Side-chain replacements in a minibinder for the Nocardia head-to-tail stopper

The target is the head-to-tail stopper from Nocardia, possibly one domain of it: MLPTPYTVVVSDYSERHTEAGRLVTEWTPRSQREPVYGWGPPQTSEPKIIGYDRLVVEVELLAPPTFSVKPNDRVRLGGSDYRVIGYAEDYTHGPFGFRPGVVVNLRRFEG

The starting binder: SQEEMKAEIRKQIEELEKMDREGKTDGMPKDVYRNMKFMIKLGKRRAKSPNSPSLASLLRAIIPYLKQLLIIIAKLNQ

Structure prediction before any mutation:
Amino acid sequence: MLPTPYTVVVSDYSERHTEAGRLVTEWTPRSQREPVYGWGPPQTSEPKIIGYDRLVVEVELLAPPTFSVKPNDRVRLGGSDYRVIGYAEDYTHGPFGFRPGVVVNLRRFEG
Amino acid sequence: SQEEMKAEIRKQIEELEKMDREGKTDGMPKDVYRNMKFMIKLGKRRAKSPNSPSLASLLRAIIPYLKQLLIIIAKLNQ
């Protein structure tokens, strides 16, 4: 496992229904900060666009293979809050069984 | 030093990107190729970061990985 020089806060998205059937959405911060390799804007001359909704990726988060998030989870890094777009891009298969990590695509949430 | 490690990483990445442009990675299994692309992305970002003790550990771990990728490419093209 490659060393992880930084940490971020992940808040898990969840849904529940009240007794009246109303949908309630919640974001629950994890108790421990999650280790990561770092982050920054996509390193391309064109906007990185992903997903069925064609959402623009503003930040790519590089994280170890054990980093787990799902769509609509929130990540706090660099003093700002971001929304996870889609599922992590899995790069976990490598030479001789080595698993380097995943790319998590992030966008500022509107709110 | 961290600057020496960054210079080595930049050199390794330039060589990997050259091999890729020349088609010498065409024989890689798909997953190995994706792994190479991830390591290039990681190395580029971390080579631009300010020095720190925690960064040094990551840089030190990246170098042998990039060397293994270059060795794989060389074997594919023997």

All complexes here are modeled, and the binding outcomes drawn from them are predictions, not measurements.

1. Problem: With the starting binder as parent, what follows from tyrosine in place of Phe38 and valine in place of Leu58? Solution: The candidate is predicted to bind far worse and is dropped. In the parent, Phe38 on helix 2 nestles among target Tyr37, Leu62, Tyr91 and Pro100 through Val103, while Leu58 on helix 3 meets target Leu2, Pro3 and Pro5. An added hydroxyl or a shorter side chain may fit these largely nonpolar patches poorly, but the candidate cannot be placed reliably.

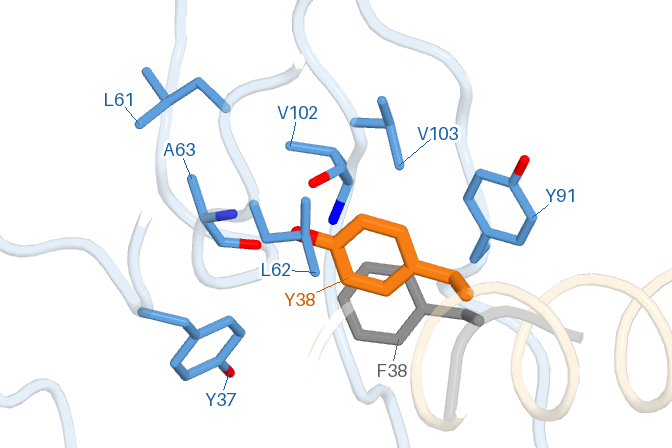
Tyrosine (orange) in place of Phe38 (gray), overlaid on the parent's pose, with target Tyr37, Leu62 and Tyr91 in blue. The close-ups each come from a single predicted structure, whose polar contacts are dashed; the discussion ignores those that don't recur across predictions.

2. Problem: How does the binder fare with asparagine in place of Asp31 and leucine in place of Phe38? Solution: The pair is expected to hurt greatly, so the parent stays. Its Asp31 touches target His93, whereas the candidate's contacts are uncertain. Leucine may underfill the phenyl ring's site, though neither replacement is tested alone.

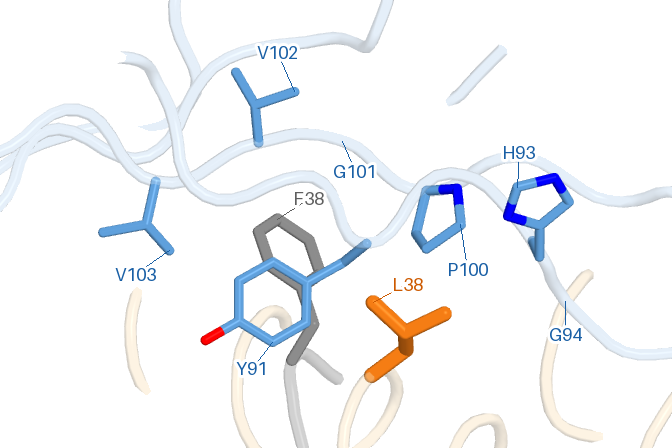
Leucine in place of Phe38, overlaid on the parent's pose near target Tyr91, Pro100 and Val103.

3. Problem: What about glutamate in place of Lys44 and aspartate in place of Ser57? Solution: They are predicted to impair binding and are discarded. Position 44 grazes target Gln43 either way, but Asp57 loosens serine's contact with target Pro3, perhaps because charge suits that ring poorly. Binder Arg46 also loses its hydrogen bond to target Tyr6, although others form elsewhere.

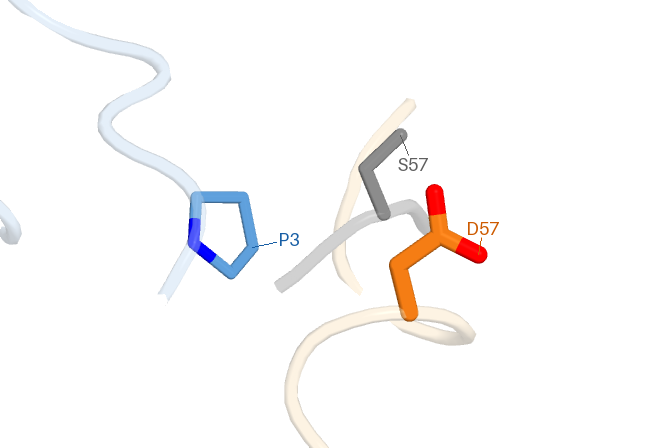
Aspartate in place of Ser57, beside target Pro3.

4. Problem: What comes of isoleucine in place of Met39 and valine in place of Leu58? Solution: Predicted binding is worse, and the parent stands. Both original residues rest against target Leu2. Shorter, branched side chains might reach it less well, but no dependable model confirms this.

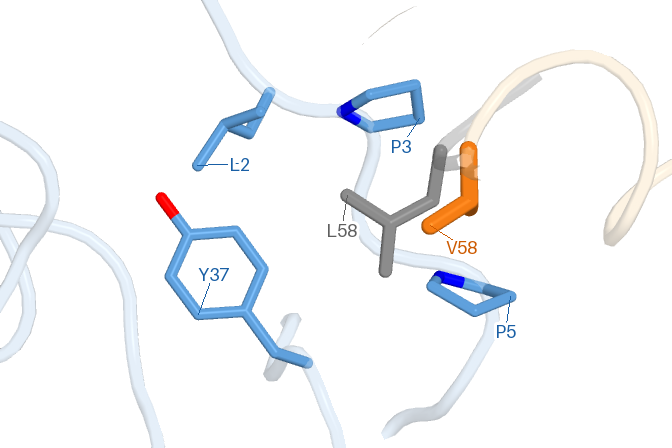
Valine in place of Leu58, with target Leu2, Pro3 and Pro5.

5. Problem: How do serine in place of Asp31 and isoleucine in place of Gln68 compare with the parent? Solution: Binding is predicted to stay about the same, and neither is kept. Position 31 shifts from target His93 to Gly94, suggesting that its charge is dispensable. Position 68 makes no lasting contact in either form.

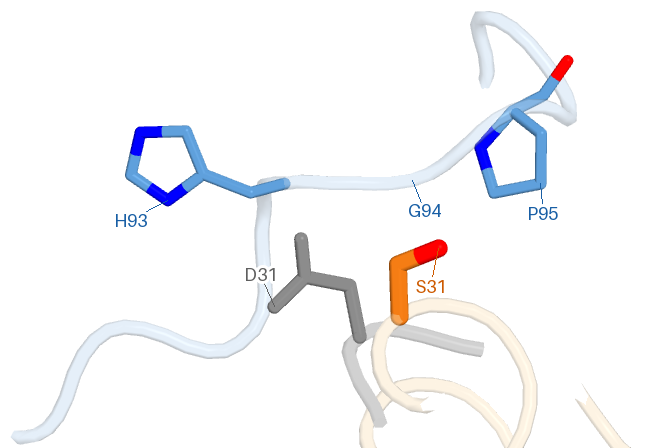
Serine in place of Asp31, near target His93, Gly94 and Pro95.

6. Problem: What happens with isoleucine in place of Met39 and alanine in place of Leu69? Solution: Little change in binding is expected, so the parent remains. Position 39 trades target Leu2 for Phe98, another hydrophobic partner, and position 69 stays off the interface. This tolerance hints that Val58 is the liability in candidate 4.

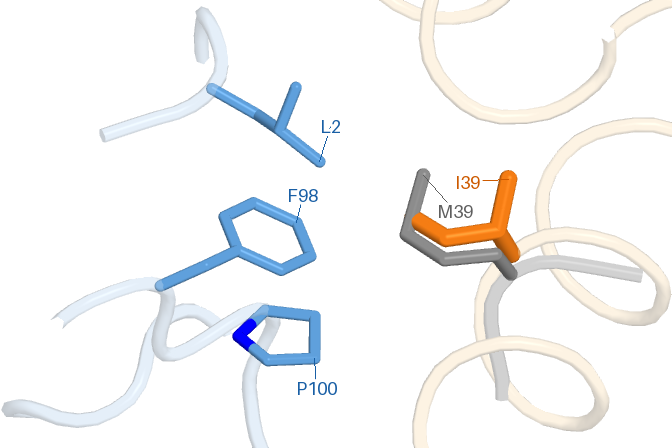
Isoleucine in place of Met39, with target Leu2, Phe98 and Pro100.

7. Problem: What is the effect of asparagine in place of Asp31, leucine in place of Arg46 and histidine in place of Leu58? Solution: The set is predicted to destabilize the complex and is dropped. No trustworthy pose emerges, but leucine cannot reproduce arginine's side-chain hydrogen bonding to target Tyr6, and histidine may be too polar for target Pro3 and Pro5.

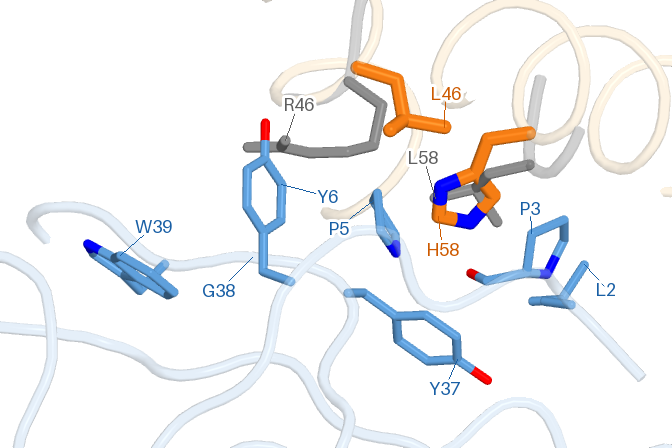
Histidine in place of Leu58 and leucine in place of Arg46, near target Pro3, Pro5 and Tyr6.

8. Problem: What about tryptophan in place of Ser54 and aspartate in place of Leu58? Solution: This candidate is predicted to bind worse, leaving the parent unchanged. Trp54 keeps serine's contact with target Pro5 and adds Pro3, but Asp58 gives up target Leu2 and Pro5, retaining only Pro3. A charge on this nonpolar patch plausibly outweighs any gain.

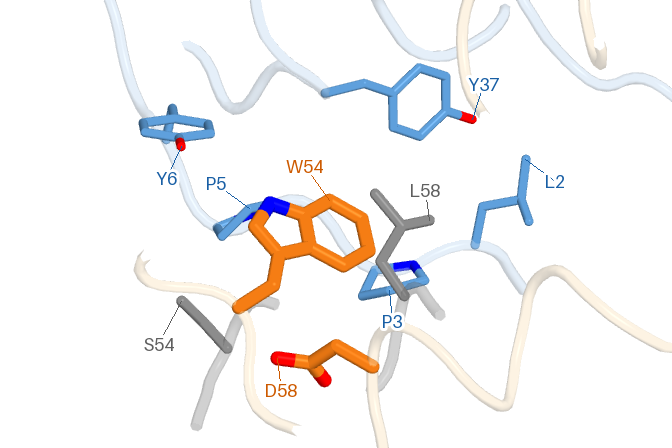
Aspartate in place of Leu58 and tryptophan in place of Ser54, with target Leu2, Pro3 and Pro5.

9. Problem: What comes of isoleucine in place of Arg45 and glutamine in place of Leu55? Solution: They are predicted to stabilize the complex greatly, and the candidate becomes the parent. Arg45 lies against target Gly40 and hydrogen-bonds to the Pro41 backbone; Ile45 instead meets target Trp39 and Leu62, hydrophobic strand residues that probably favor it. Gln55 settles onto target Pro5, which leucine only brushes, and binder Arg46 gains a hydrogen bond to the target's Tyr37 backbone. Neither replacement can be credited alone.

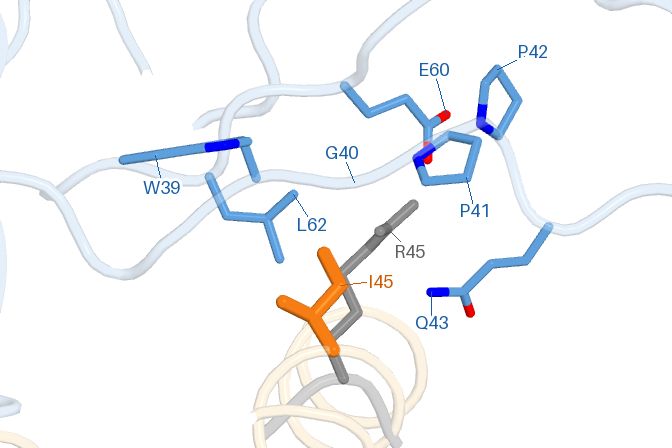
Isoleucine in place of Arg45, near target Trp39, Gly40, Pro41 and Leu62.

10. Problem: How does this parent respond to tyrosine in place of Asp31, methionine in place of Leu58 and phenylalanine in place of Ala61? Solution: Much worse binding is predicted, and none is kept. Tyr31 reaches target Gly94 and Pro95, and Phe61 engages target Leu2 and Phe98, where both predecessors make only glancing contacts. However, binder positions 39 and 58 lose target Leu2, while Gln55 and Ser57 leave the target's prolines. The added bulk may displace helix 3.

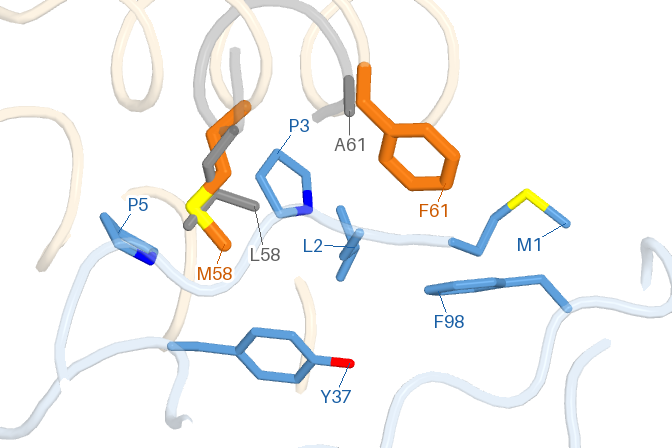
Methionine in place of Leu58 and phenylalanine in place of Ala61, with target Leu2, Pro3 and Phe98.

11. Problem: What follows from proline in place of Phe38, histidine in place of Lys41 and arginine in place of Leu58? Solution: They are expected to hurt severely and are discarded. The pose is unresolved, but proline removes the aromatic ring and may distort helix 2. Histidine probably weakens the salt bridge from Lys41 to target Glu60, and arginine brings charge to a nonpolar patch.

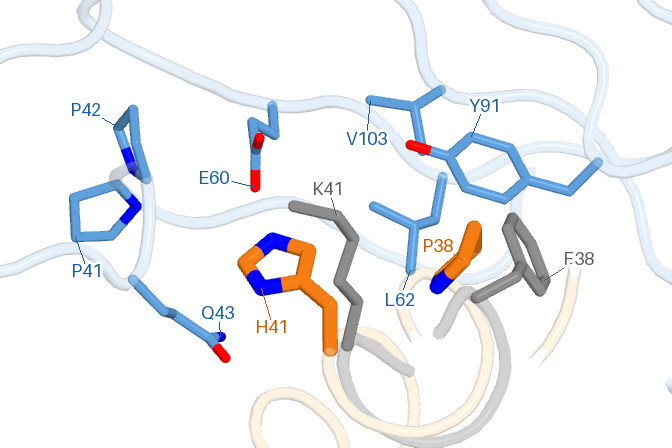
Proline in place of Phe38 and histidine in place of Lys41, overlaid on the parent's pose near target Glu60, Leu62 and Tyr91.

12. Problem: What happens with glutamate in place of Asp20, alanine in place of the binder's Lys48 and valine in place of Tyr65? Solution: The set is predicted to improve binding, giving a new parent. Positions 20 and 48 lack steady contacts throughout, and valine meets target Phe98 as tyrosine does. Binder Asp31 picks up target Gly94, and binder Asn35 hydrogen-bonds to the target's Tyr91 backbone. The benefit may be indirect and cannot be assigned to one replacement.

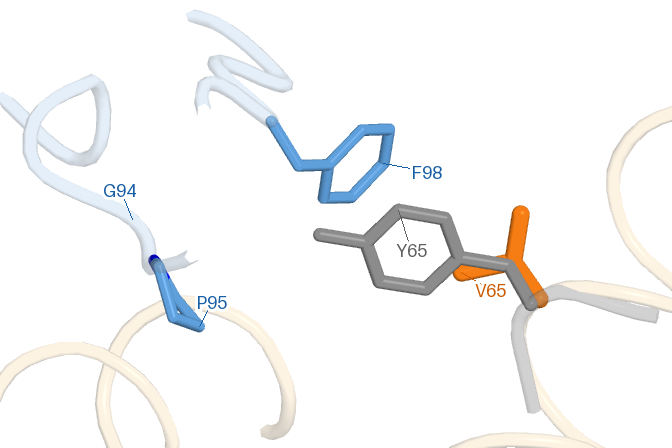
Valine in place of Tyr65, with target Gly94, Pro95 and Phe98.

13. Problem: What about valine in place of Ile40, serine in place of Pro53 and phenylalanine in place of Ile62? Solution: The candidate is predicted to bind worse and is set aside. None of these positions consistently touches the target before or after, so the contacts do not explain the result.

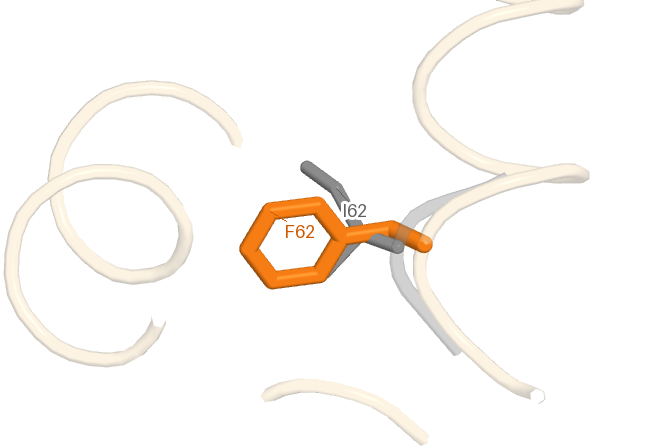
Phenylalanine in place of Ile62, with no target residue near enough to show.

14. Problem: What if phenylalanine in place of Ile62 comes with phenylalanine in place of Leu70 and leucine in place of Ile73? Solution: Predicted binding is essentially unchanged, and the parent stays. Phe62 skims target Leu2, while the other two remain off the interface. Target Tyr6 switches its hydrogen bond from binder Arg46 to Gln55, possibly an even exchange.

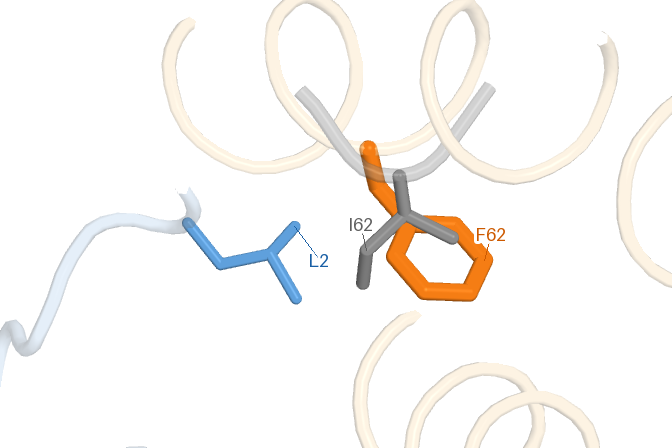
Phenylalanine in place of Ile62, beside target Leu2.

15. Problem: How does the binder fare with aspartate in place of Glu22 and valine in place of Met39? Solution: The pair is predicted to impair binding and is dropped. Position 22 has no steady target partner. In this parent Met39 spans target Leu2 and Phe98, whereas valine reaches only Phe98. So does the isoleucine tolerated in candidate 6, so valine's smaller size or the different parent may matter.

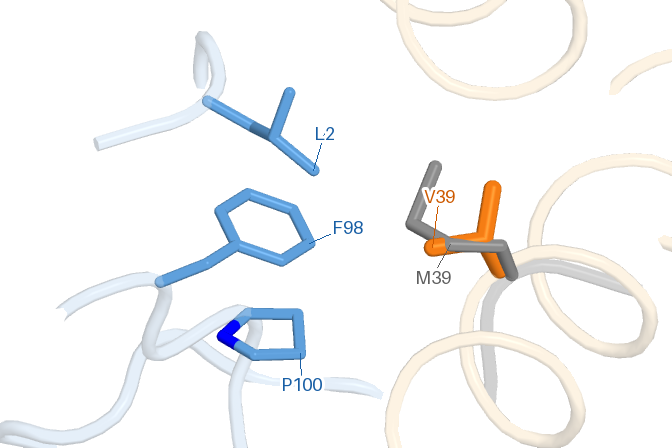
Valine in place of Met39, near target Leu2, Phe98 and Pro100.

16. Problem: What comes of serine in place of Asp31, tryptophan in place of Phe38 and phenylalanine in place of Leu58? Solution: They are predicted to destabilize the complex sharply, so the parent holds. Position 31 moves from target Gly94 to His93, both larger side chains reach target Leu2, and Trp38 hydrogen-bonds to the target's Val102 backbone. Yet binder Leu42, Gln55 and Ser57 lose target Tyr37, Pro5 and Pro3, respectively, suggesting that the rings prop the surfaces apart.

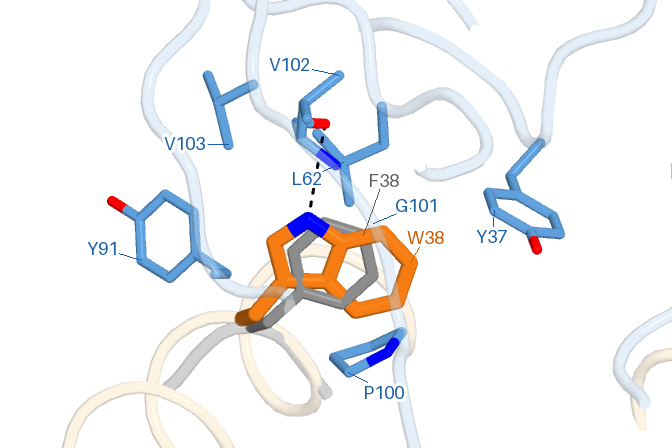
Tryptophan in place of Phe38, among target Tyr37, Leu62, Tyr91 and Val102.

17. Problem: What is the effect of methionine in place of Val32 and tyrosine in place of Lys44? Solution: Binding is expected to be far worse, and neither is kept. Met32 gains target Pro95, and Tyr44 adds a hydrogen bond to lysine's contact with target Gln43. Meanwhile binder Asp31 leaves target Gly94, and binder Arg46 leaves target Tyr6. That may matter because, unlike in candidate 14, no substitute bond to Tyr6 appears, but the size of the drop is unexplained.

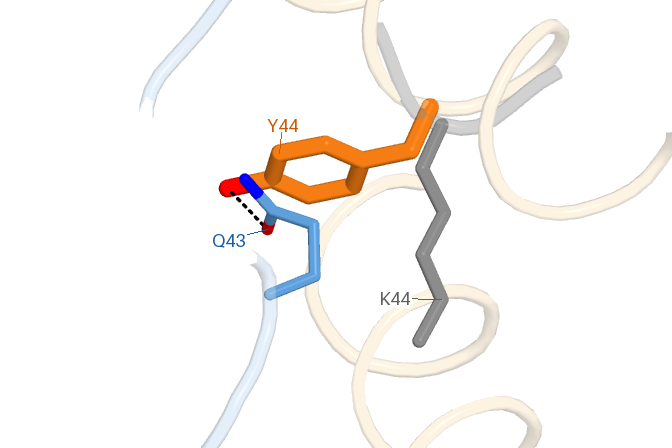
Tyrosine in place of Lys44, beside target Gln43.

18. Problem: What follows from valine in place of Leu42, aspartate in place of Leu58 and threonine in place of Val65? Solution: The candidate is predicted to bind much worse and is discarded. Thr65 retains target Phe98, but positions 42 and 58 both lose target Tyr37, and binder Arg46 again leaves target Tyr6. Reduced hydrophobic cover over Tyr37 is a plausible cause.

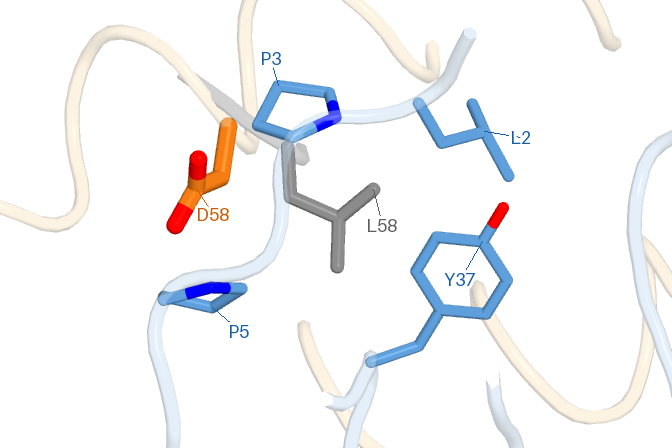
Aspartate in place of Leu58, with target Pro3, Pro5 and Tyr37.

Candidate 12 is best overall, carries Glu20, Ile45, Ala48, Gln55 and Val65, and is predicted to bind far better than the start: SQEEMKAEIRKQIEELEKMEREGKTDGMPKDVYRNMKFMIKLGKIRAASPNSPSQASLLRAIIPVLKQLLIIIAKLNQ

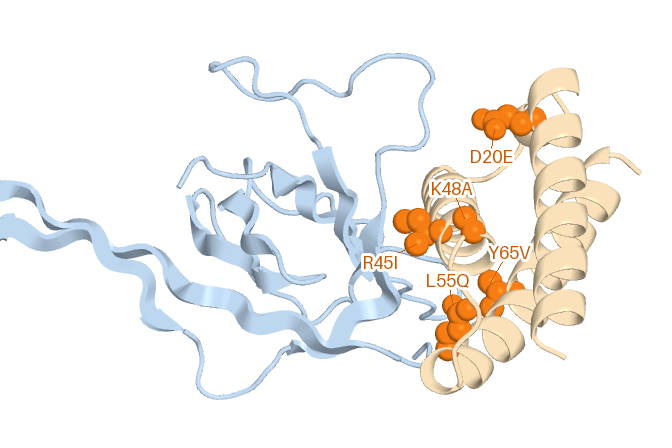
The whole final complex, with the target pale blue, the binder pale orange and side chains that differ from the start as orange spheres.

The predictions favor a closely fitted hydrophobic face on the binder. On helix 2, that means phenylalanine at 38 amid target Tyr37, Leu62 and Tyr91, leucine at 42 against target Tyr37, isoleucine at 45 against target Trp39 and Leu62, and methionine at 39 spanning target Leu2 and Phe98. On helix 3, it means leucine at 58 over target Pro3, Pro5 and Tyr37, flanked by Gln55 and small residues at 57 and 61, with valine sufficient at 65.

Around that face, the favored design pairs binder Lys41 with target Glu60, binder Arg46 with target Tyr6, and binder Arg34 and Asn35 with the target's backbone at Asp90 and Tyr91. Although the replacements all come in groups, the predictions argue against resizing Phe38, making position 58 shorter, polar or charged, and adding bulk that wins contacts at its neighbors' expense.